The target is ThiS from the Bacteroidota/Chlorobiota group, a small sulfur-carrier protein of thiamine biosynthesis. The site, bound here by a designed antibody Fv, combines a partly hydrophobic strand surface with a neighboring loop and a short, charged helix.

Target sequence: MSSPTDSSIPVTVNGDGRTVPEDYPLTELLRDLEIDPDNEDEAAGVAVALNESVVRRQDWEDVRLAEEDSIEIIQAQPGG

Starting Fv: VH: QITLKESGPTLVKPTQTLTLTCTVSGFSLKDYLIHWIRQPPGKALEWLGVIGFNGRSRYNAAFMSRLTITKDNSKNQVVLTMNNMDPVDTATYYCARINTERTSFDYWGQGTLVTVSS VL: DIQMTQSPSSLSASVGDRVTITCKASQDIRDDLAWYQQKPGKAPKLLIYDASSLQTGVPDRFSGSGYGTDFTFTISSLQPEDIATYFCQQSRSRTFTFGQGTKLEIK

The two are predicted to dock like this:
């Protein structure tokens, strides 16, 4: 069972405030944004910064969100 | 053509405030993190801090009490401000763009030497 | 902070020699290590990223290896234009740190 909704914490995603459950995995946030971290093609074009520090794709599974975290997600640039 | 260029004073007196501007071209500041790094003469590079996509900054703890990094996306400028300069702060100051997938600095400015002297 | 210790501090070698420089991290940094070349009066130039991957446009006589705490940078056949100082840099921790550099001279 996941935590009750009253255990939610505020975070900022690309400058916009939202709430997520306590200890929410970064990978679940990506899925909420329709980025499948397990799909190599979808993940390969994505950059993530947590509190102005890049999180490499191989480290995404290790990251849990905390209150007032700032998450910045940039998707693949168009070719050329 | 991706470029970064630092500009500002080359001579500063002790206790004064240093302001350096990094002007970028060939990419959008909205899409990349810009870092400031300095190198005292003959010594190792020292990481100073970073400004993120949304304009929030993070600093090396050793400098955070006197360091401010801001940016203006529309002007393609990132600004470093360092208060209370001391002769030990004499260094070449660089701005650099990080490659987010590799966490390495693939583009650097030419650097600007700042001398702090009475 | 993660301390990066380079060895040797300087070395002198002949054109055509194999040159090896090492970098040791005070903590496990996985492969979050880059190598840079810096010529006098110039900004550092990225040569190797992710410990062993060659940056685009860099000659293949440059290589890197290692994982965890012990890393090696190699020039397989030294050329005159390789006179420079070489630095490692870790990006594992929130504060990036650099090795003190190895000054390479040609005999």

All structures are modeled, and the effects on binding are estimates that have not been tested by experiment. Residues are numbered sequentially along each chain, not by an antibody convention. Each variant is built on and compared with the current lead, which is initially the starting Fv.

Heavy-chain Thr100→Tyr replaces a CDR-H3 residue that rests against target Ala47 and Val54. The result is a predicted loss. The variant has no reliable pose, so its contacts are unknown, but an aromatic ring may be too large for the space threonine occupies.

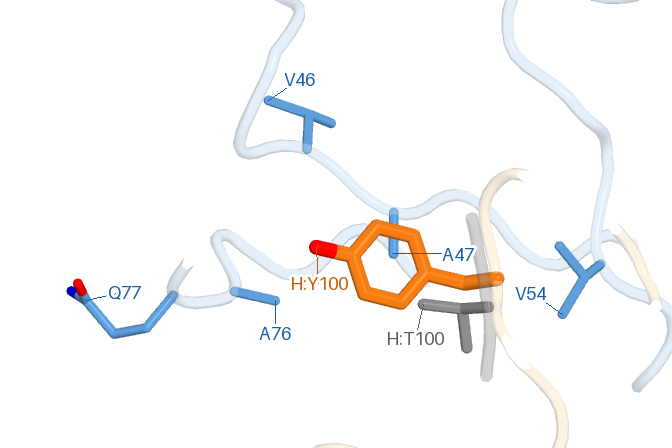
Heavy-chain Thr100→Tyr is shown near target Ala47 and Val54, with the old side chain in gray, the new one in orange and target residues in blue. These views use one predicted model apiece and draw its polar contacts as dashes; the text goes by what most predictions agree on, which may be fewer bonds.

Heavy-chain Ile98→Leu alters a CDR-H3 residue with no consistent target contact. The calculation favors this variant, which becomes the current lead. Leu98 packs against target Val54, while heavy-chain Arg58 loses a hydrogen bond to the backbone of target Asn51. Moving the branch point one carbon outward probably lets a side chain of the same size reach the valine.

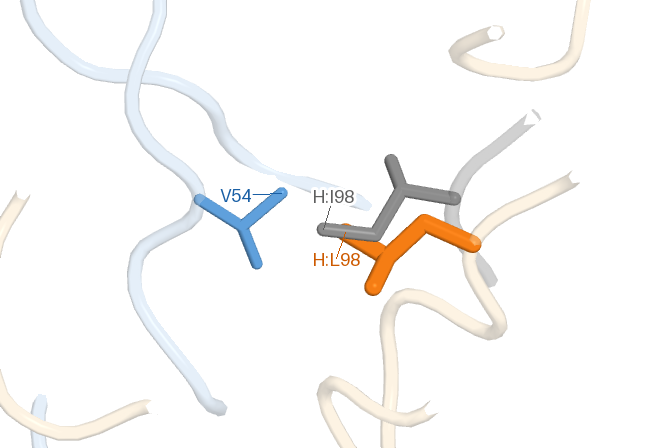
Heavy-chain Ile98→Leu is shown with target Val54.

Heavy-chain Arg102→His, in the same loop, replaces a side chain that only grazes target Arg56. It gives a predicted gain and is carried forward with Leu98. Histidine makes equally marginal contact, and heavy-chain Arg56 acquires a hydrogen bond to target Ser70. Removing a positive charge near a target arginine may help, although the local contacts do not establish a cause.

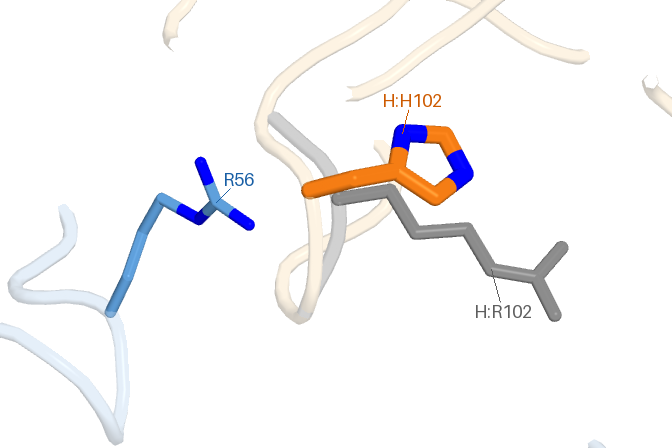
Heavy-chain Arg102→His is shown with target Arg56.

Heavy-chain Glu101→Pro changes a CDR-H3 residue whose backbone hydrogen-bonds to target Arg56. A large predicted loss follows, and the Fv cannot be placed with confidence. Proline lacks an amide hydrogen and restricts backbone geometry, either of which could disturb the loop.

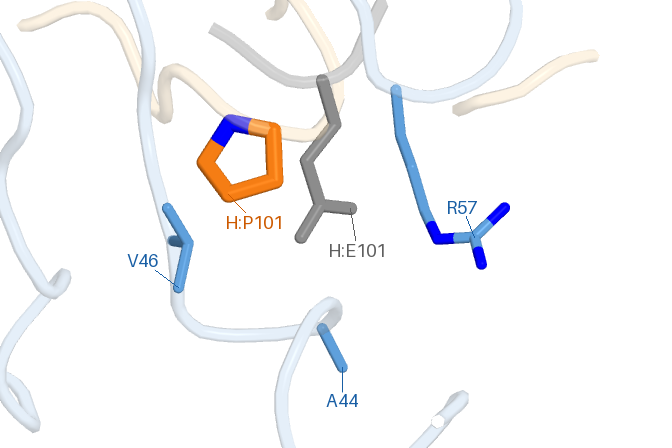
Heavy-chain Glu101→Pro is shown with target Ala44, Val46 and Arg57.

Heavy-chain Thr103→Trp enlarges a CDR-H3 residue lying against target Val54 and Arg56. It is strongly disfavored by the calculation. No dependable pose emerges, plausibly because an indole cannot fit where threonine meets both residues.

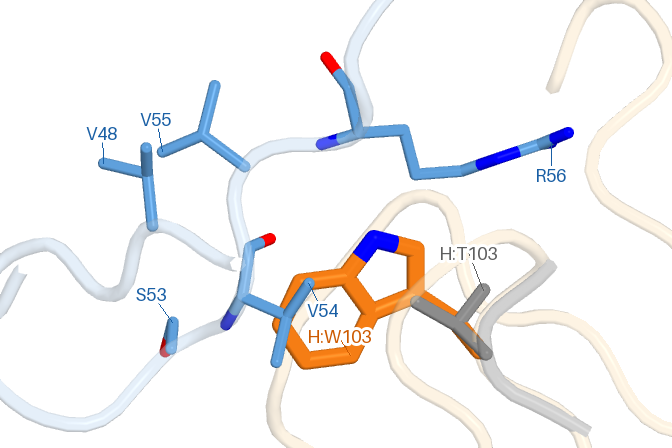
Heavy-chain Thr103→Trp is overlaid on the current lead's pose, near target Ser53, Val54, Val55 and Arg56.

In CDR-H2, heavy-chain Asn54→Asp replaces an amide that hydrogen-bonds to and packs against target Glu72. The predicted loss is large, and the binding geometry is uncertain. Since the two side chains are nearly the same shape, the likely cause is a negative charge placed near target Glu72 and Glu52.

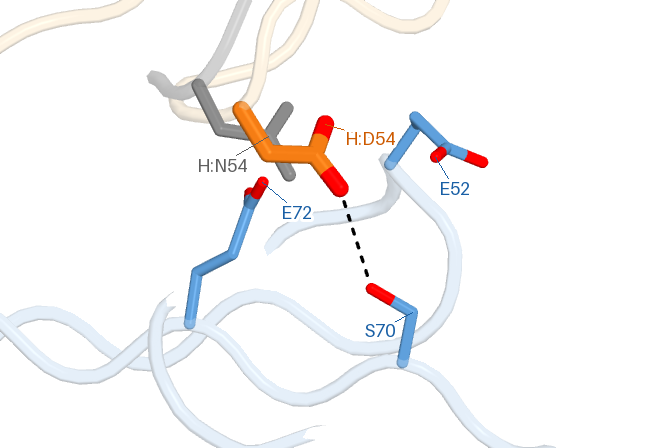
Heavy-chain Asn54→Asp is shown with target Glu52, Ser70 and Glu72.

Heavy-chain Glu101→Tyr returns to the residue whose backbone bonds to target Arg56. The calculation disfavors it. Tyrosine packs against target Ala47, but the hydrogen bond is gone, suggesting that the added packing does not make up for the altered polar interactions.

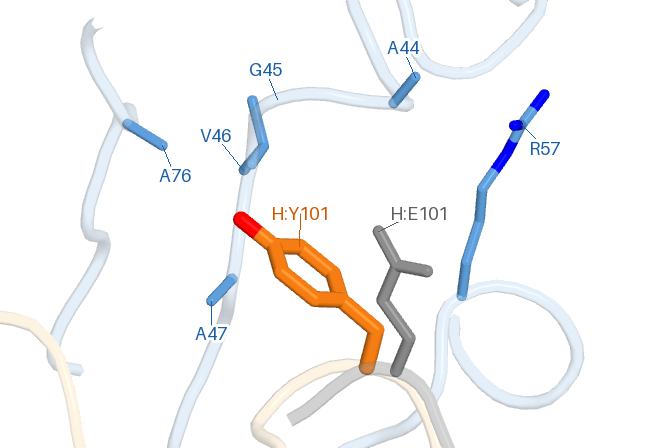
Heavy-chain Glu101→Tyr is shown with target residues including Val46, Ala47 and Arg57.

Heavy-chain Thr103→Asp puts a carboxylate where threonine contacts target Val54 and Arg56. This variant shows a large predicted loss and has no well-defined pose. Although aspartate could in principle pair with the arginine, the cost of burying a charge beside the valine probably dominates.

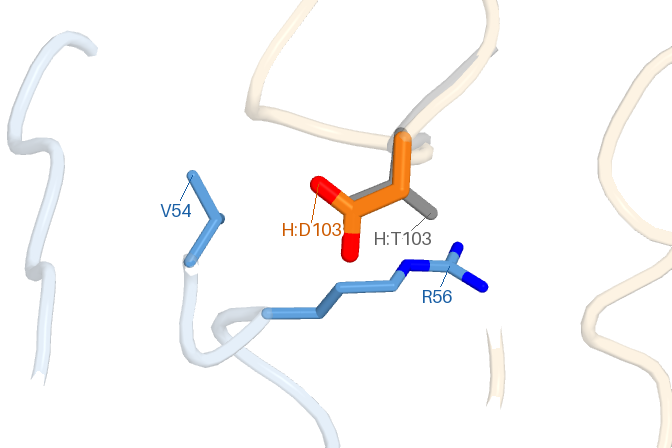
Heavy-chain Thr103→Asp is overlaid on the current lead's pose, with target Val54 and Arg56.

Light-chain Arg92→His changes a CDR-L3 residue that forms a salt bridge with target Asp59. The calculation strongly disfavors the replacement. Histidine makes no consistent contact, and light-chain Arg30 loses its bridge to target Asp62 and lies near the like-charged target Arg56. Heavy-chain Arg56 also loses packing against target Glu52, and heavy-chain Glu101 its backbone bond to target Arg56. The shorter, mostly neutral histidine apparently cannot sustain the charge pairing, with effects that spread across the interface.

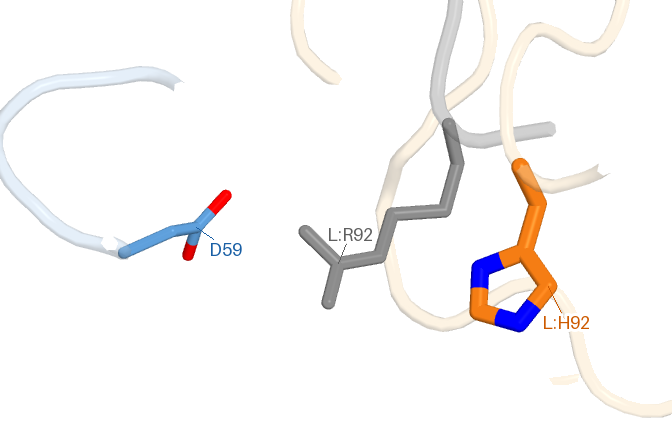
Light-chain Arg92→His is shown with target Asp59.

Heavy-chain Tyr32→Phe removes the hydroxyl from a CDR-H1 residue that has no persistent contact with the target. Predicted binding is essentially unchanged, and the current lead keeps tyrosine. Phenylalanine only brushes target Gln77, consistent with a peripheral position.

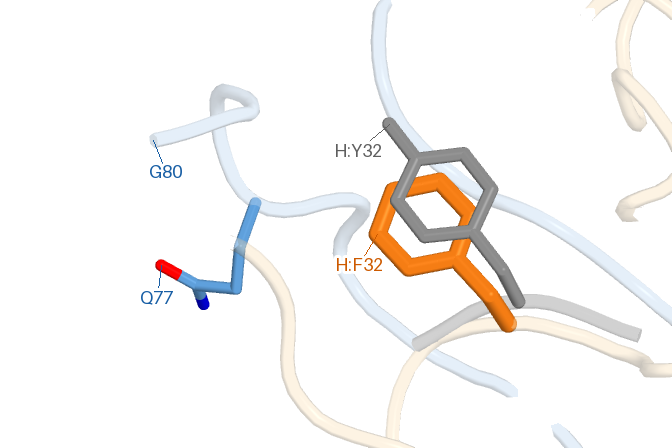
Heavy-chain Tyr32→Phe is shown with target Gln77 and Gly80.

Heavy-chain Thr103→Val exchanges a hydroxyl for a methyl group on the residue touching target Val54 and Arg56. The outcome is a predicted loss. Valine keeps both contacts, and heavy-chain Leu33 now reaches target Val54. However, the backbone bond from heavy-chain Glu101 to target Arg56 and the bridge from light-chain Arg92 to target Asp59 disappear. Threonine's hydroxyl may help organize these polar surroundings in a way that shape alone cannot.

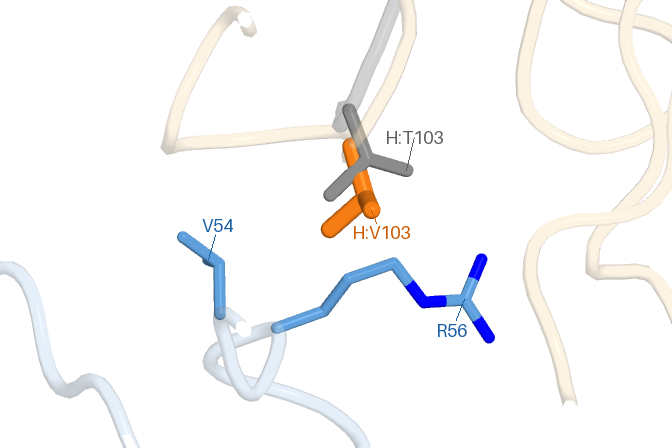
Heavy-chain Thr103→Val is shown with target Val54 and Arg56.

Heavy-chain Leu98→Phe introduces a ring where leucine meets target Val54. It produces a large predicted loss. Phenylalanine still touches the valine, but heavy-chain Thr103 no longer does, and heavy-chain Phe53 loses contact with target Ala49. The extra bulk seems to push neighboring residues off the surface.

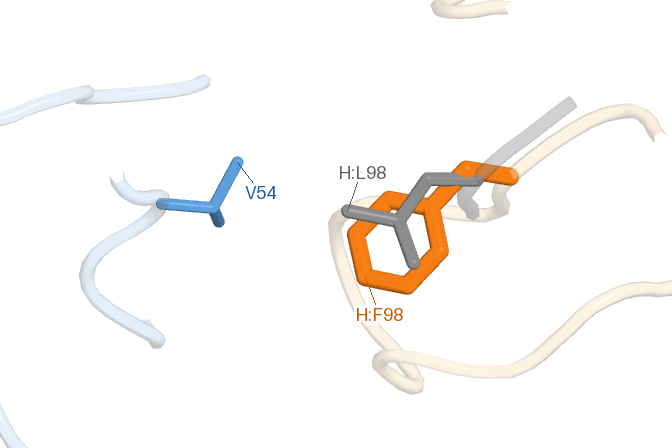
Heavy-chain Leu98→Phe is shown with target Val54.

Heavy-chain Glu101→Gln neutralizes the residue that bonds through its backbone to target Arg56. This variant is disfavored by the calculation. Glutamine bonds instead to the backbone of target Val46, and light-chain Asp50 gains contacts with target Arg56 and Gln58. Meanwhile, heavy-chain Thr100 leaves target Val54, light-chain Arg92 loses its bridge to target Asp59, and light-chain Arg94 loses its bond to the backbone of target Asn51. These losses presumably outweigh the new contacts.

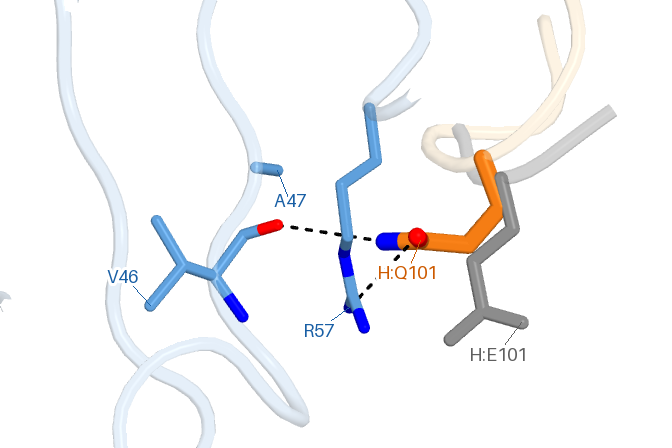
Heavy-chain Glu101→Gln is shown with target Val46, Ala47 and Arg57.

Light-chain Asp32→Val replaces a CDR-L1 carboxylate that forms a salt bridge with target Arg56 and lies close to target Asp59. There is a predicted gain, making this variant the current lead. Valine packs against target Arg56, which still pairs with light-chain Asp31 and Asp50, so relief of repulsion together with nonpolar packing may be worth more than a third salt bridge. Elsewhere, heavy-chain Phe53 gains contact with target Ala47, and heavy-chain Asn54 moves its hydrogen bond from target Glu72 to Glu52. Heavy-chain Glu101 loses its backbone bond to target Arg56, while light-chain Arg30 approaches that arginine and loses its bridge to target Asp62.

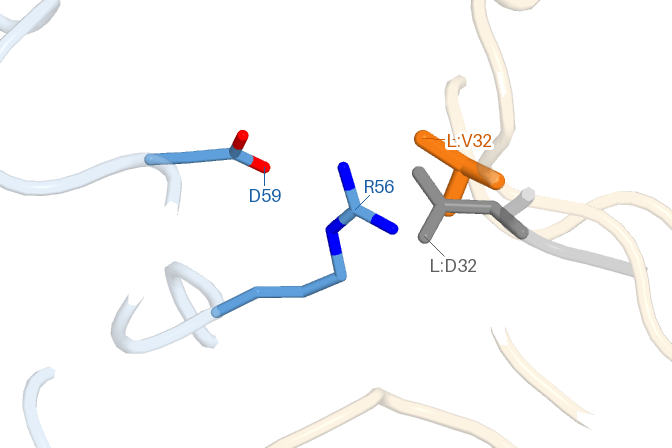
Light-chain Asp32→Val is shown with target Arg56 and Asp59.

Light-chain Val32→Gln places a longer, polar side chain where valine lies against target Arg56. The calculation disfavors it, and valine is retained. Glutamine preserves the packing, heavy-chain Asn54 and light-chain Arg30 return to their earlier partners, and heavy-chain Leu33 touches target Val54. These contacts do not readily explain the loss, although a compact nonpolar residue may be less costly to bury.

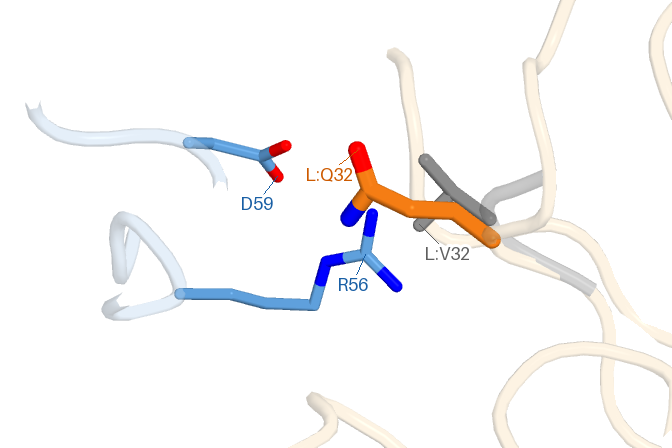
Light-chain Val32→Gln is shown with target Arg56 and Asp59.

The best design of the series carries heavy-chain Ile98→Leu and Arg102→His together with light-chain Asp32→Val. It shows a large predicted gain over the starting Fv, and its interface is modeled with confidence.

Final Fv: VH: QITLKESGPTLVKPTQTLTLTCTVSGFSLKDYLIHWIRQPPGKALEWLGVIGFNGRSRYNAAFMSRLTITKDNSKNQVVLTMNNMDPVDTATYYCARLNTEHTSFDYWGQGTLVTVSS VL: DIQMTQSPSSLSASVGDRVTITCKASQDIRDVLAWYQQKPGKAPKLLIYDASSLQTGVPDRFSGSGYGTDFTFTISSLQPEDIATYFCQQSRSRTFTFGQGTKLEIK

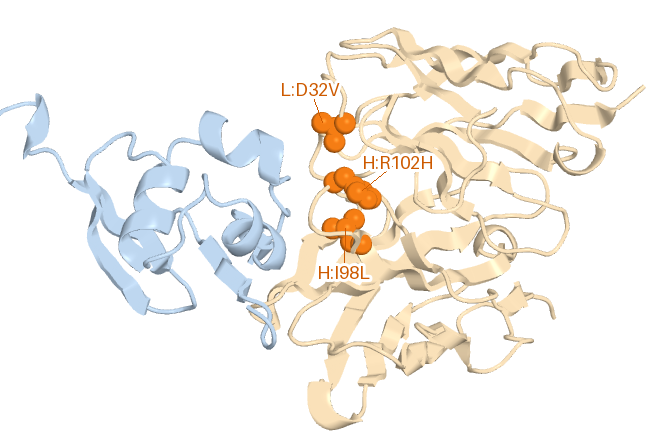
The final complex is shown with the target in pale blue, the Fv in pale orange and the side chains that differ from the start as orange spheres.

Against this target, the predictions favor closely fitted packing on the hydrophobic patch. Heavy-chain Phe53 covers target Ala47, Ala49 and Ile74, while heavy-chain Leu98, Thr100 and Thr103 surround target Val54. Aromatic replacements are disfavored at all three of these CDR-H3 positions, and threonine is also preferred to valine or aspartate at heavy-chain position 103. Nearby, heavy-chain Glu101, which shares a backbone hydrogen bond with target Arg57 in the final model, is preferred to proline, tyrosine or glutamine, and heavy-chain His102 to arginine.

Around the patch, the predictions favor matching the local charge. Target Glu52 and Glu72 are met by neutral Asn54 and basic Arg56 and Arg58 of the heavy chain, and an acid at heavy-chain position 54 is best avoided. Target Arg56 is served by light-chain Asp31 and Asp50, with a compact nonpolar residue at light-chain position 32, where an acid would also face target Asp59. That aspartate pairs with light-chain Arg30, and arginine is strongly preferred to histidine at light-chain position 92, although its own salt bridge is not among the final model's contacts.